# Mutating a minibinder against 7-carboxy-7-deazaguanine synthase

A histidine stands out among the leucines and arginines of this binding site on 7-carboxy-7-deazaguanine synthase from Hyperthermus butylicus. Facing it is a helical minibinder of 85 residues. All structures and binding effects here are computed, and none is measured.

Target sequence: MSRSARRKTSALNTVLRVVEVFASIQGEGPFTGTYSVFVRLAGCNLRCPFCDTRYAWSLEAGKPLGVEELVEEIARYEPSLVVITGGEPLLQRHPLNSLVEGLESLGLRVQLETNGILPAPARDEQLWRVYHVVSPKDVPVRVPGAKLHPSWVDYARATGRAWFKFLVANEQHVREVAEYVAKLGIPRSRVYIMPLTPEKLDMKELLELHSRIASLAVKWRLNFSPRLHLLVQLP

Starting binder: MRRRYDLRNDDEIRDMFVEEFGMELYNLFLVFVFDLQLDDPGDFLSEFDSFDDLLDAMLDFSEDNDEYFDPDEIRDAIREYRRRR

The predicted pose of the binder on its target:
Amino acid sequence: MSRSARRKTSALNTVLRVVEVFASIQGEGPFTGTYSVFVRLAGCNLRCPFCDTRYAWSLEAGKPLGVEELVEEIARYEPSLVVITGGEPLLQRHPLNSLVEGLESLGLRVQLETNGILPAPARDEQLWRVYHVVSPKDVPVRVPGAKLHPSWVDYARATGRAWFKFLVANEQHVREVAEYVAKLGIPRSRVYIMPLTPEKLDMKELLELHSRIASLAVKWRLNFSPRLHLLVQLP
Amino acid sequence: MRRRYDLRNDDEIRDMFVEEFGMELYNLFLVFVFDLQLDDPGDFLSEFDSFDDLLDAMLDFSEDNDEYFDPDEIRDAIREYRRRR
């Protein structure tokens, strides 16, 4: 069997490295408030200083789980949305497409969270059909190496199934986001700004930050994303 | 090549790899490691006698998985690395 044919028939498409599976509320982006099952995949290509899921960075953080077994586990929660996150889920692209296929066969709605460094889905991938919330880390937060792959803008235009979510702390950040998305041709209806939350805010400070960023979203005619799970103290 | 760095954890491997090869090749390297169902990238790196051998294996991997990767972009990144040396 040739290397190419052997690779394509391997069991690699049926196993994912999974850190955790849990039910909660989607607290961010266009699906905020939806009863969701979160699937956190191991491994990340970034080391963002503000990351609140650092435990998922290591490839060793995940345990191998069969895709069929994982689909069955997810289905038992009866979710309204399956959120695939991580680390960076697109590092496990082959078995991730298999997971999406299994979830889609059960009629489950899927959303991927990605930093957008790896390319957007191709037309013949199962990932082409799911929703994507892309969180670029080059602007305004300037994480080294965090360049958004240009295919995500093309994908968003072609499918209408991608949104772009940016962490911001102040109006200067919002201005930088506005300039960035204009340069890339990303329409405002696809753009969310979200509070960059410091590690230890009390509830009053958290609400005040949300208020300030929401006011900026209105001023700049951008969509606002809360971090709702923090406000209601859910995982 | 591997004696130049003490590559004992994922952060040190990331820092070395991104510095030496850039982010695009690091992304491919991670996908390659996952595709082989490995969880220790340092052990995988130690299997190669040279960085050039590793890069050749990564290019072959990208060509074997061209439905998800663009081998021309990978080839260009390898050429850029080799040109800078």
């Amino acid at each position: 069997m040739s290397r190419s044919a052997r690779r394509k028939t391997s069991a690699l498409n049926t196993v994912l490295r999974v850190v955790e599976v849990f039910a909660s509320i989607q607290g961010e982006g266009p699906f905020t408030g939806t009863y969701s099952v979160f699937v956190r995949l191991a491994g990340c290509n970034l080391r963002c200083p503000f990351c609140d899921t650092r435990y998922a960075w290591s490839l060793e953080a995940g345990k191998p789980l069969g895709v069929e077994e994982l689909v069955e586990e997810i289905a038992r929660y009866e979710p309204s949305l399956v959120v695939i996150t991580g680390g960076e889920p697109l590092l496990q692209r082959h078995p991730l497409n298999s997971l999406v296929e299994g979830l889609e066969s059960l009629g489950l709605r899927v959303q991927l969270e990605t930093n957008g460094i790896l390319p957007a889905p191709a037309r013949d991938e199962q990932l082409w059909r799911v929703y994507h919330v892309v969180s670029p880390k080059d602007v305004p937060v300037r994480v080294p190496g965090a360049k958004l792959h240009p295919s995500w803008v093309d994908y968003a235009r072609a499918t209408g199934r991608a949104w772009f979510k940016f962490l911001v702390a102040n109006e200067q950040h919002v201005r930088e986001v506005a300039e960035y998305v204009a340069k890339l041709g990303i329409p405002r209806s696809r753009v969310y700004i979200m509070p960059l939350t410091p590690e230890k805010l009390d509830m009053k400070e958290l609400l005040e930050l949300h208020s300030r960023i929401a006011s900026l979203a209105v001023k700049w005619r951008l969509n606002f994303s809360p971090r709702l799970h923090l406000l209601v103290q859910l995982p | 090549m591997r004696r130049r760095y003490d590559l004992r954890n994922d952060d040190e491997i990331r820092d070395m790899f991104v510095e030496e090869f850039g982010m695009e090749l690091y992304n491919l390297f991670l996908v390659f490691v996952f595709d082989l169902q490995l969880d220790d990238p340092g052990d995988f790196l130690s299997e190669f006698d040279s960085f050039d051998d590793l890069l050749d294996a990564m290019l072959d991997f990208s060509e074997d998985n061209d439905e998800y990767f663009d081998p021309d972009e990978i080839r260009d990144a390898i050429r850029e690395y080799r040109r800078r040396r």

The binder's second helix lays L30, V31, V33 and F34 across target L59 and L91. Its first helix meets target R47, while binder D35, N65 and Y68 surround the histidine, target H94. Each candidate is compared with its parent, the best design so far. Residues belong to the binder unless labelled as the target's.

## R14Q and Y68N

With R14Q and Y68N, predicted binding weakens relative to the parent. In helix 1, Q14 replaces a like-charge encounter with a hydrogen bond to target R47, but loses the bond to the target N45 backbone. In the late loop, N68 trades packing against target R93, H94 and E125 for a hydrogen bond to that arginine. Either loss could matter.

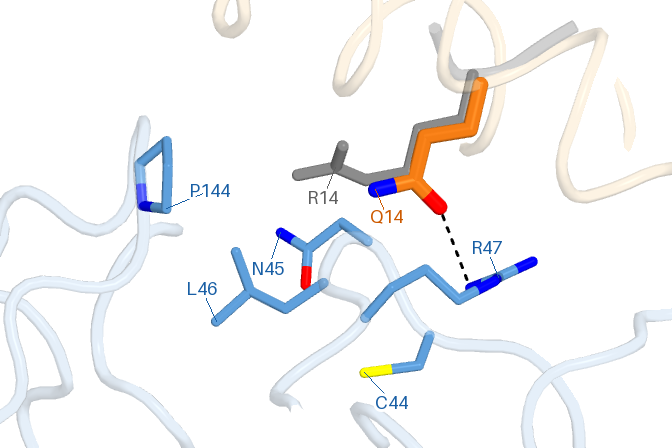
R14Q near target N45 and R47, with the old side chain gray, the new one orange and target residues blue. Here and below, any dashes link polar atoms that lie close in one sampled model; some don't hold up in repeat predictions, and the text doesn't count them.

## Q37Y and N65T

Here Q37Y and N65T keep predicted binding steady. In the loop after helix 2, Y37 moves its backbone hydrogen bond from target R17 to target K8, while T65 only grazes target H94. The binder shifts, and gains may offset losses.

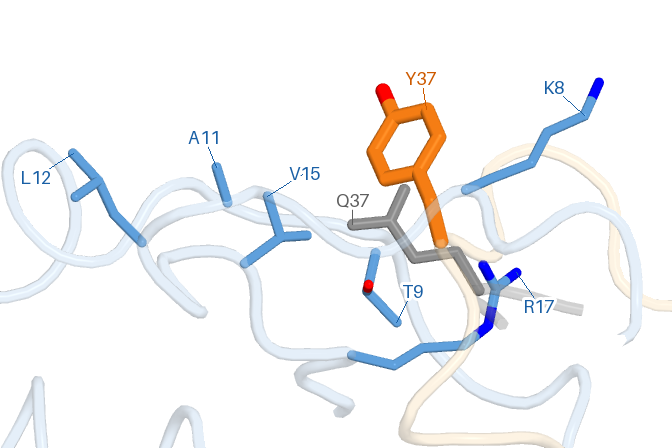
Q37Y near target K8, T9, V15 and R17.

## D11Q and D64N

Under D11Q and D64N, modelled binding is essentially unaffected. Q11 still rests against target R47 but cannot form the salt bridge. As the binder repositions, N64 in helix 4 hydrogen-bonds to target R3 and R7, possibly compensating.

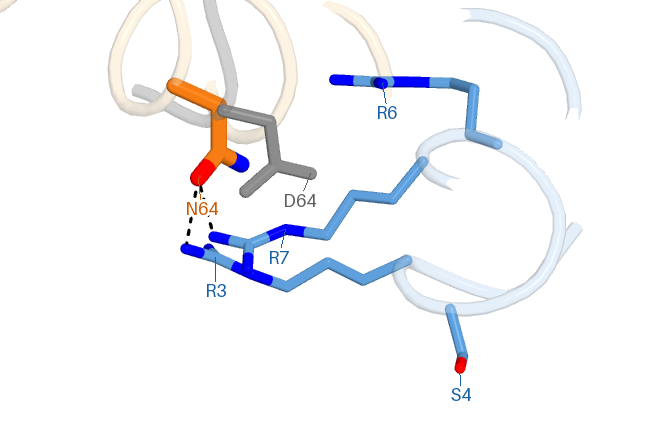
D64N beside target R3 and R7.

## D11Q and R14F

Carrying D11Q and R14F, the modelled complex appears less stable than the parent's. The salt bridge to target R47 becomes a hydrogen bond, and phenylalanine cannot donate arginine's bond to the target N45 backbone. Both candidates that replace R14 fare worse, suggesting that arginine is useful, though neither isolates it.

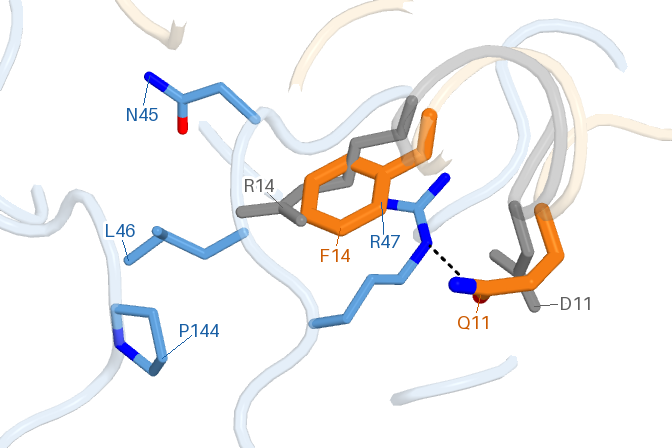
R14F and D11Q near target N45 and R47.

## L30M and D40N

Taken together, L30M and D40N appear to favor binding in the model. M30 keeps only target L91 among the leucine's partners. In the loop, N40 lies against target E60 without aspartate's negative charge, so relieved repulsion is a plausible contributor. Both mutations enter the new parent.

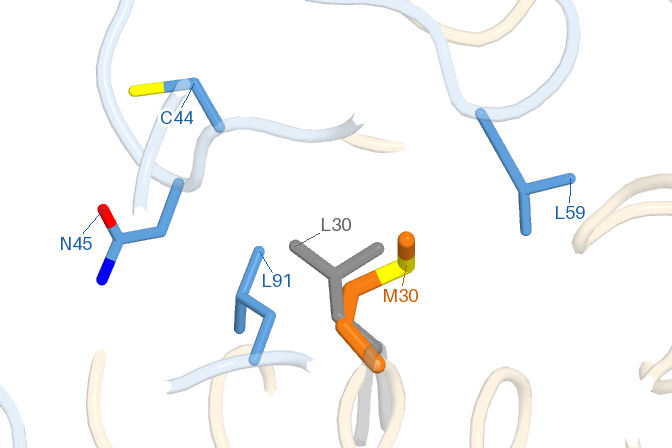
L30M among target N45, L59 and L91.

## F34R and D35N

For F34R with D35N, the prediction is greatly weakened binding. R34 hydrogen-bonds to target Q92 but loses the ring's contacts with target G43 and L91. N35 gives up the salt bridge to target R7, and the binder shifts. Placing a charge on this largely nonpolar patch is probably costly.

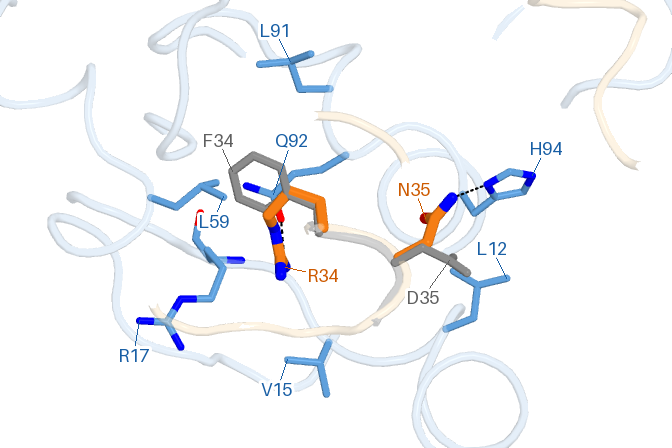
F34R and D35N near target L59, L91, Q92 and H94.

## Q37Y and D64H

Q37Y and D64H hold computed binding level. Y37 stays against target V15 but drops the backbone bond to target R17. H64 reaches target M1 and S2, where aspartate only skimmed nearby residues. That end of the target may be too mobile to reward contact.

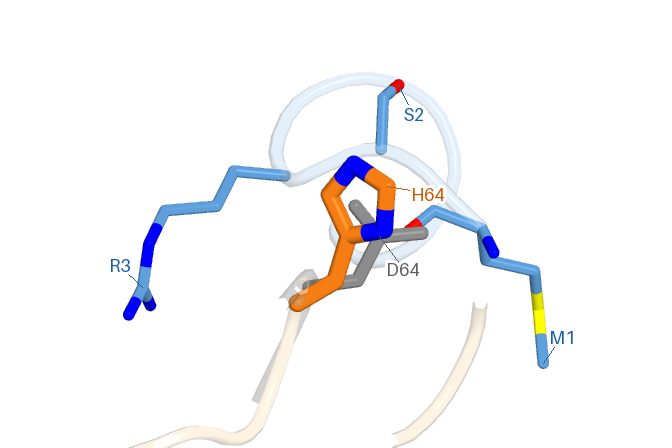
D64H beside target M1, S2 and R3.

## Y26L and Y68V

Under Y26L and Y68V, predicted binding is about the same. L26 in helix 2 nearly loses touch with target N45. V68 keeps target R93 and exchanges target H94 and E125 for target P119. Neither tyrosine seems indispensable.

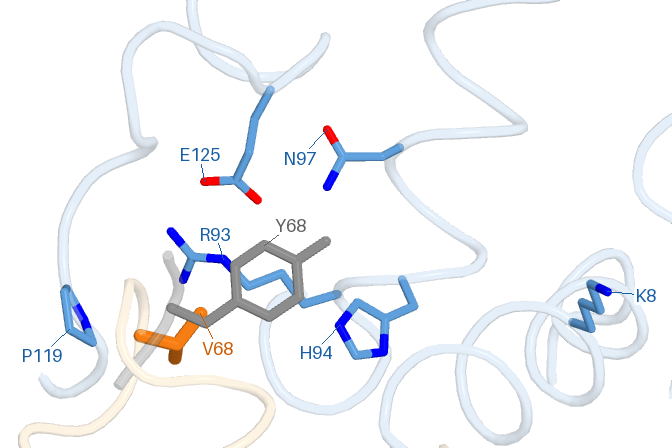
Y68V near target R93, H94, P119 and E125.

## N65S and Y68Q

With N65S and Y68Q, the computed complex appears as stable as the parent's. The shorter S65 loses the hydrogen bond to target H94, and Q68 retains only target R93. These thinner contacts do not explain the steady outcome.

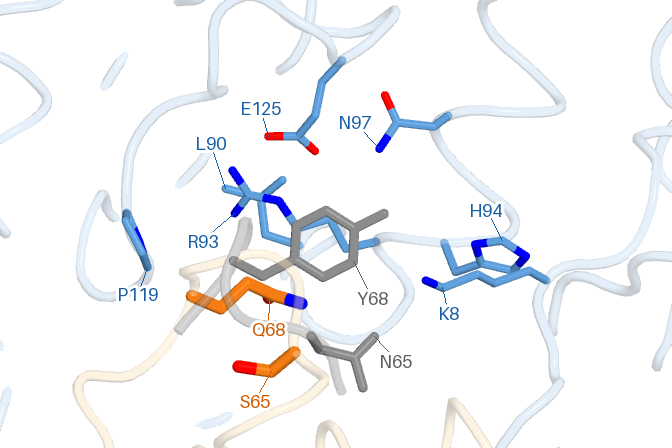
Y68Q and N65S near target R93, H94 and E125.

## E67F and Y68M

As a pair, E67F and Y68M are predicted to favor binding. Position 67 gives up a hydrogen bond to target S4 and sets a ring against target R93, H94 and E125, the surface Y68 covered. M68 keeps target R93 and reaches nonpolar target L118. The loop may gain by covering both surfaces, and both mutations are carried forward.

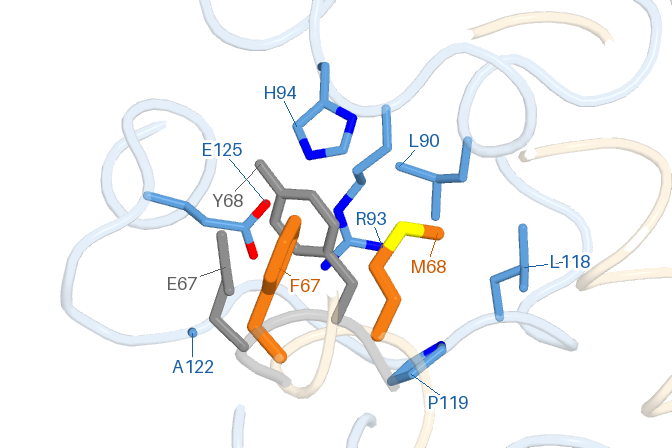
Y68M and E67F among target R93, H94, L118 and E125.

## N27I and D39S

The call for N27I and D39S is much weaker predicted binding. I27 in helix 2 touches target N45, I117 and L118 but cannot make asparagine's hydrogen bond to the first. In the loop, S39 replaces a salt bridge to target R17 with a backbone bond. Extra packing apparently fails to repay these polar losses.

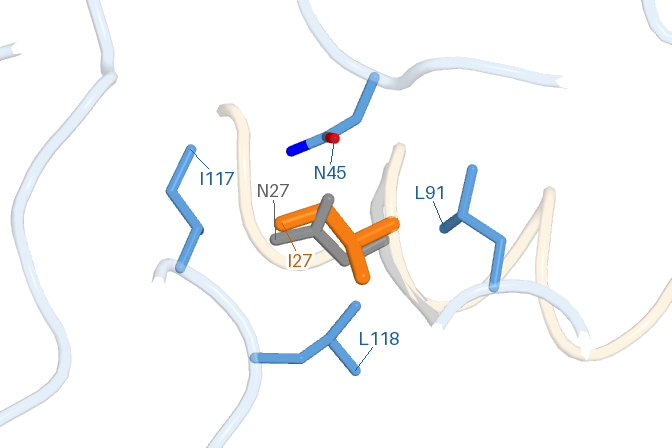
N27I beside target N45, I117 and L118.

## V31M and Q37L

Here V31M and Q37L lower predicted binding. M31 keeps target L91 and adds target L118, but L37 loses hydrogen bonds to target V15 and R17. The salt bridge from D39 to target R17 also disappears, so a loosened loop may contribute, as may the bulkier residue at 31.

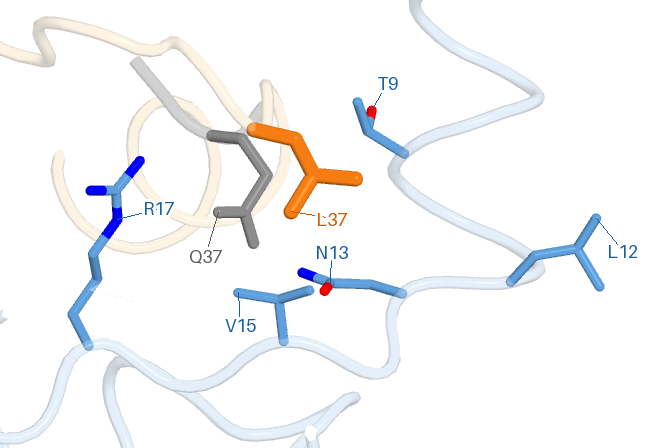
Q37L near target T9, N13, V15 and R17.

## L38Y and M68F

Under L38Y and M68F, modelled binding is worse. Y38 makes the same backbone bond to target R17 as leucine. F68 leaves target L118 for the surface F67 already occupies. The rings may compete, or the larger Y38 may disturb Q37, which loses its bond to target V15.

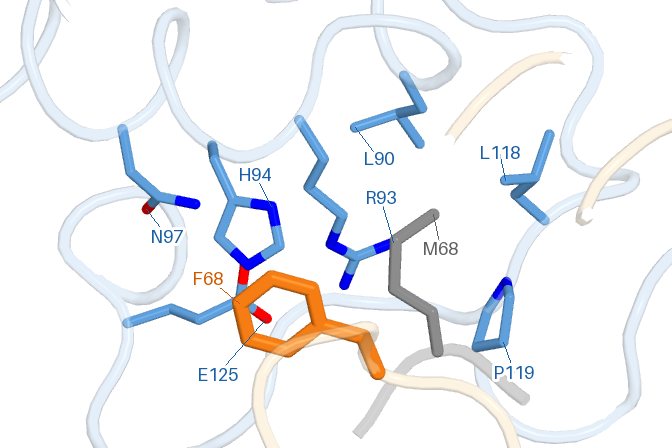
M68F near target R93, H94, L118 and E125.

## M16E and F67D

Carrying M16E and F67D, the complex is predicted to be less stable. Position 16 in helix 1 has no lasting target contact either way. D67 gains a salt bridge to target K8, but loses the ring's packing and approaches acidic target D124 and E125, probably a poor exchange.

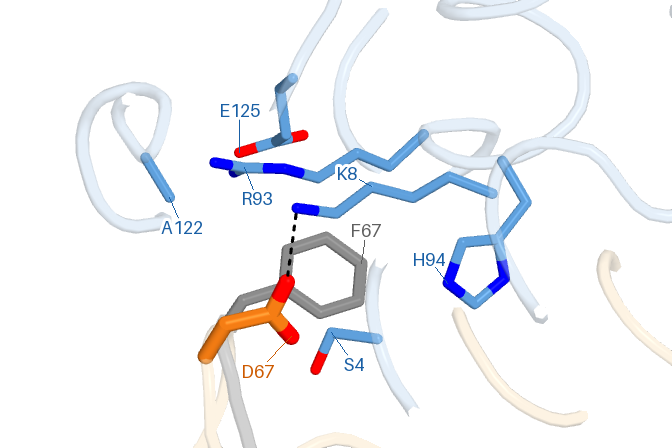
F67D near target K8, R93, H94 and E125.

## D64V and F67Y

Together, D64V and F67Y appear binding-neutral in the model. Previously free of the target, position 64 now touches target K8. Y67 keeps target E125 and hydrogen-bonds to target H94 in place of broader packing, suggesting that either ring can serve.

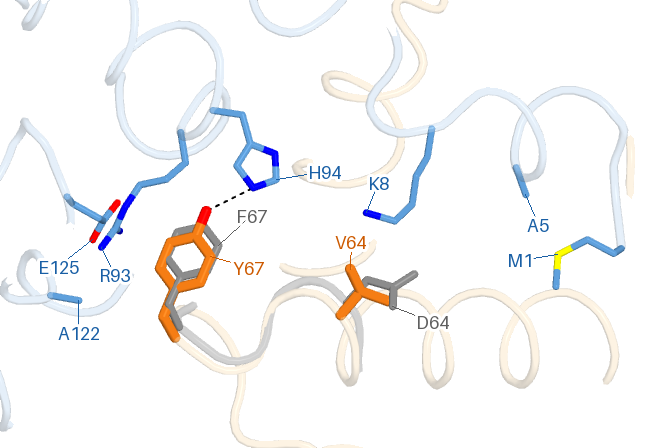
F67Y and D64V near target K8, H94 and E125.

## M23E and Q37L

M23E and Q37L leave predicted binding about unchanged. E23 in helix 2 keeps target G145 but releases target N45, and L37 again trades hydrogen bonds for packing. Q37L therefore need not be harmful, which casts some suspicion on its earlier partner, V31M.

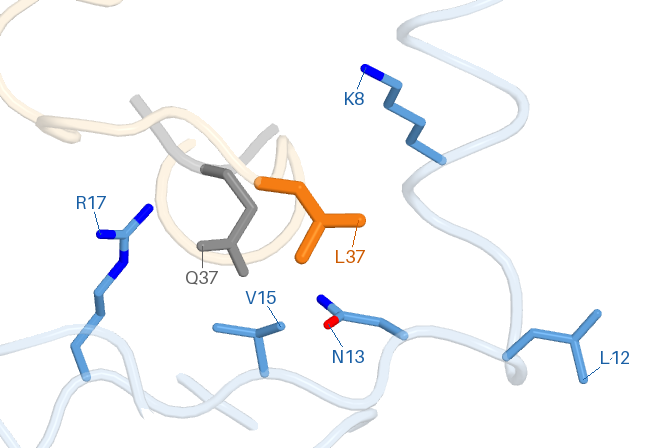
Q37L near target K8, N13, V15 and R17.

## L36R and L38A

Here L36R and L38A raise predicted binding. At the end of helix 2, L36 only brushes target K8, and R36 finds no steady partner. A38 preserves the backbone bond to target R17. Elsewhere, V31 gains target L118 and F67 gains target A122, but other contacts vanish, leaving the cause unclear. This candidate becomes the parent.

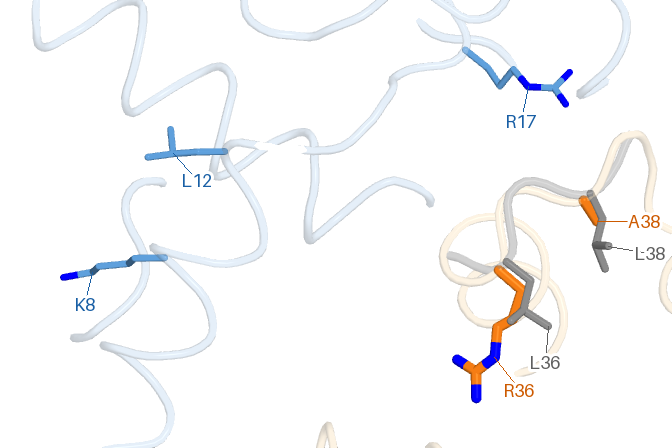
L38A and L36R near target K8, L12 and R17.

## E63Y and D64Q

Under E63Y and D64Q, computed binding is largely unaffected. Neither helix 4 position holds a target contact before or after, which fits the outcome. The parent stays.

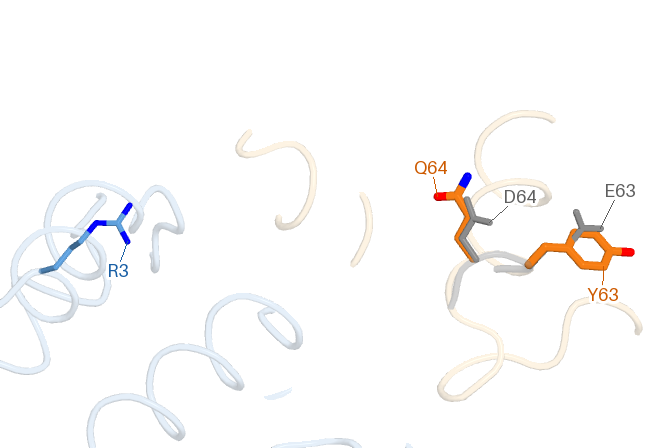
D64Q and E63Y with target R3.

## The best design

The best design carries L30M, L36R, L38A, D40N, E67F and Y68M. Its predicted binding is far better than the starting binder's, and its interface is modelled with confidence.

Final sequence: MRRRYDLRNDDEIRDMFVEEFGMELYNLFMVFVFDRQADNPGDFLSEFDSFDDLLDAMLDFSEDNDFMFDPDEIRDAIREYRRRR

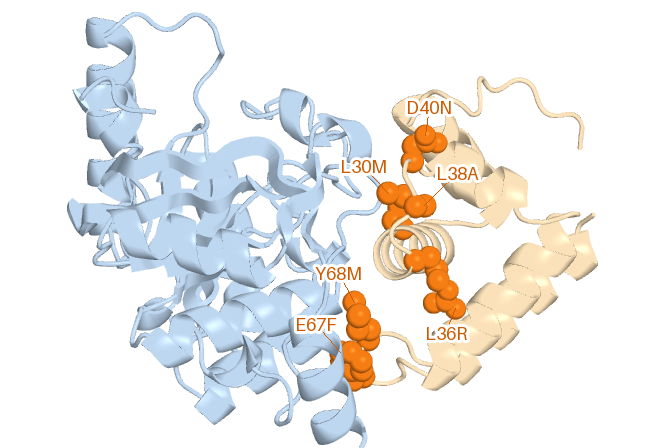
The final complex, with the target pale blue, the binder pale orange and side chains that differ from the start as orange spheres.

## What this target wants from a binder

The predictions favor a nonpolar center, with F34 against target L59 and L91 and a compact V31 beside it. Around that center they favor matched polar partners: N27 for target N45, D39 for target R17, R14 near the target N45 backbone, and neutral N40 beside target E60.

At target H94, the preferred arrangement is an aromatic ring at 67, with flexible M68 extending toward target L118. Position 38 binds through its backbone, so alanine suffices, while position 64 tolerates varied side chains without predicted gain.

The predictions argue against a charge at 34, an acid at 40 or 67, and giving up the polar partners at 27 and 39 together. Because every candidate carries paired mutations, each single-position preference remains an inference.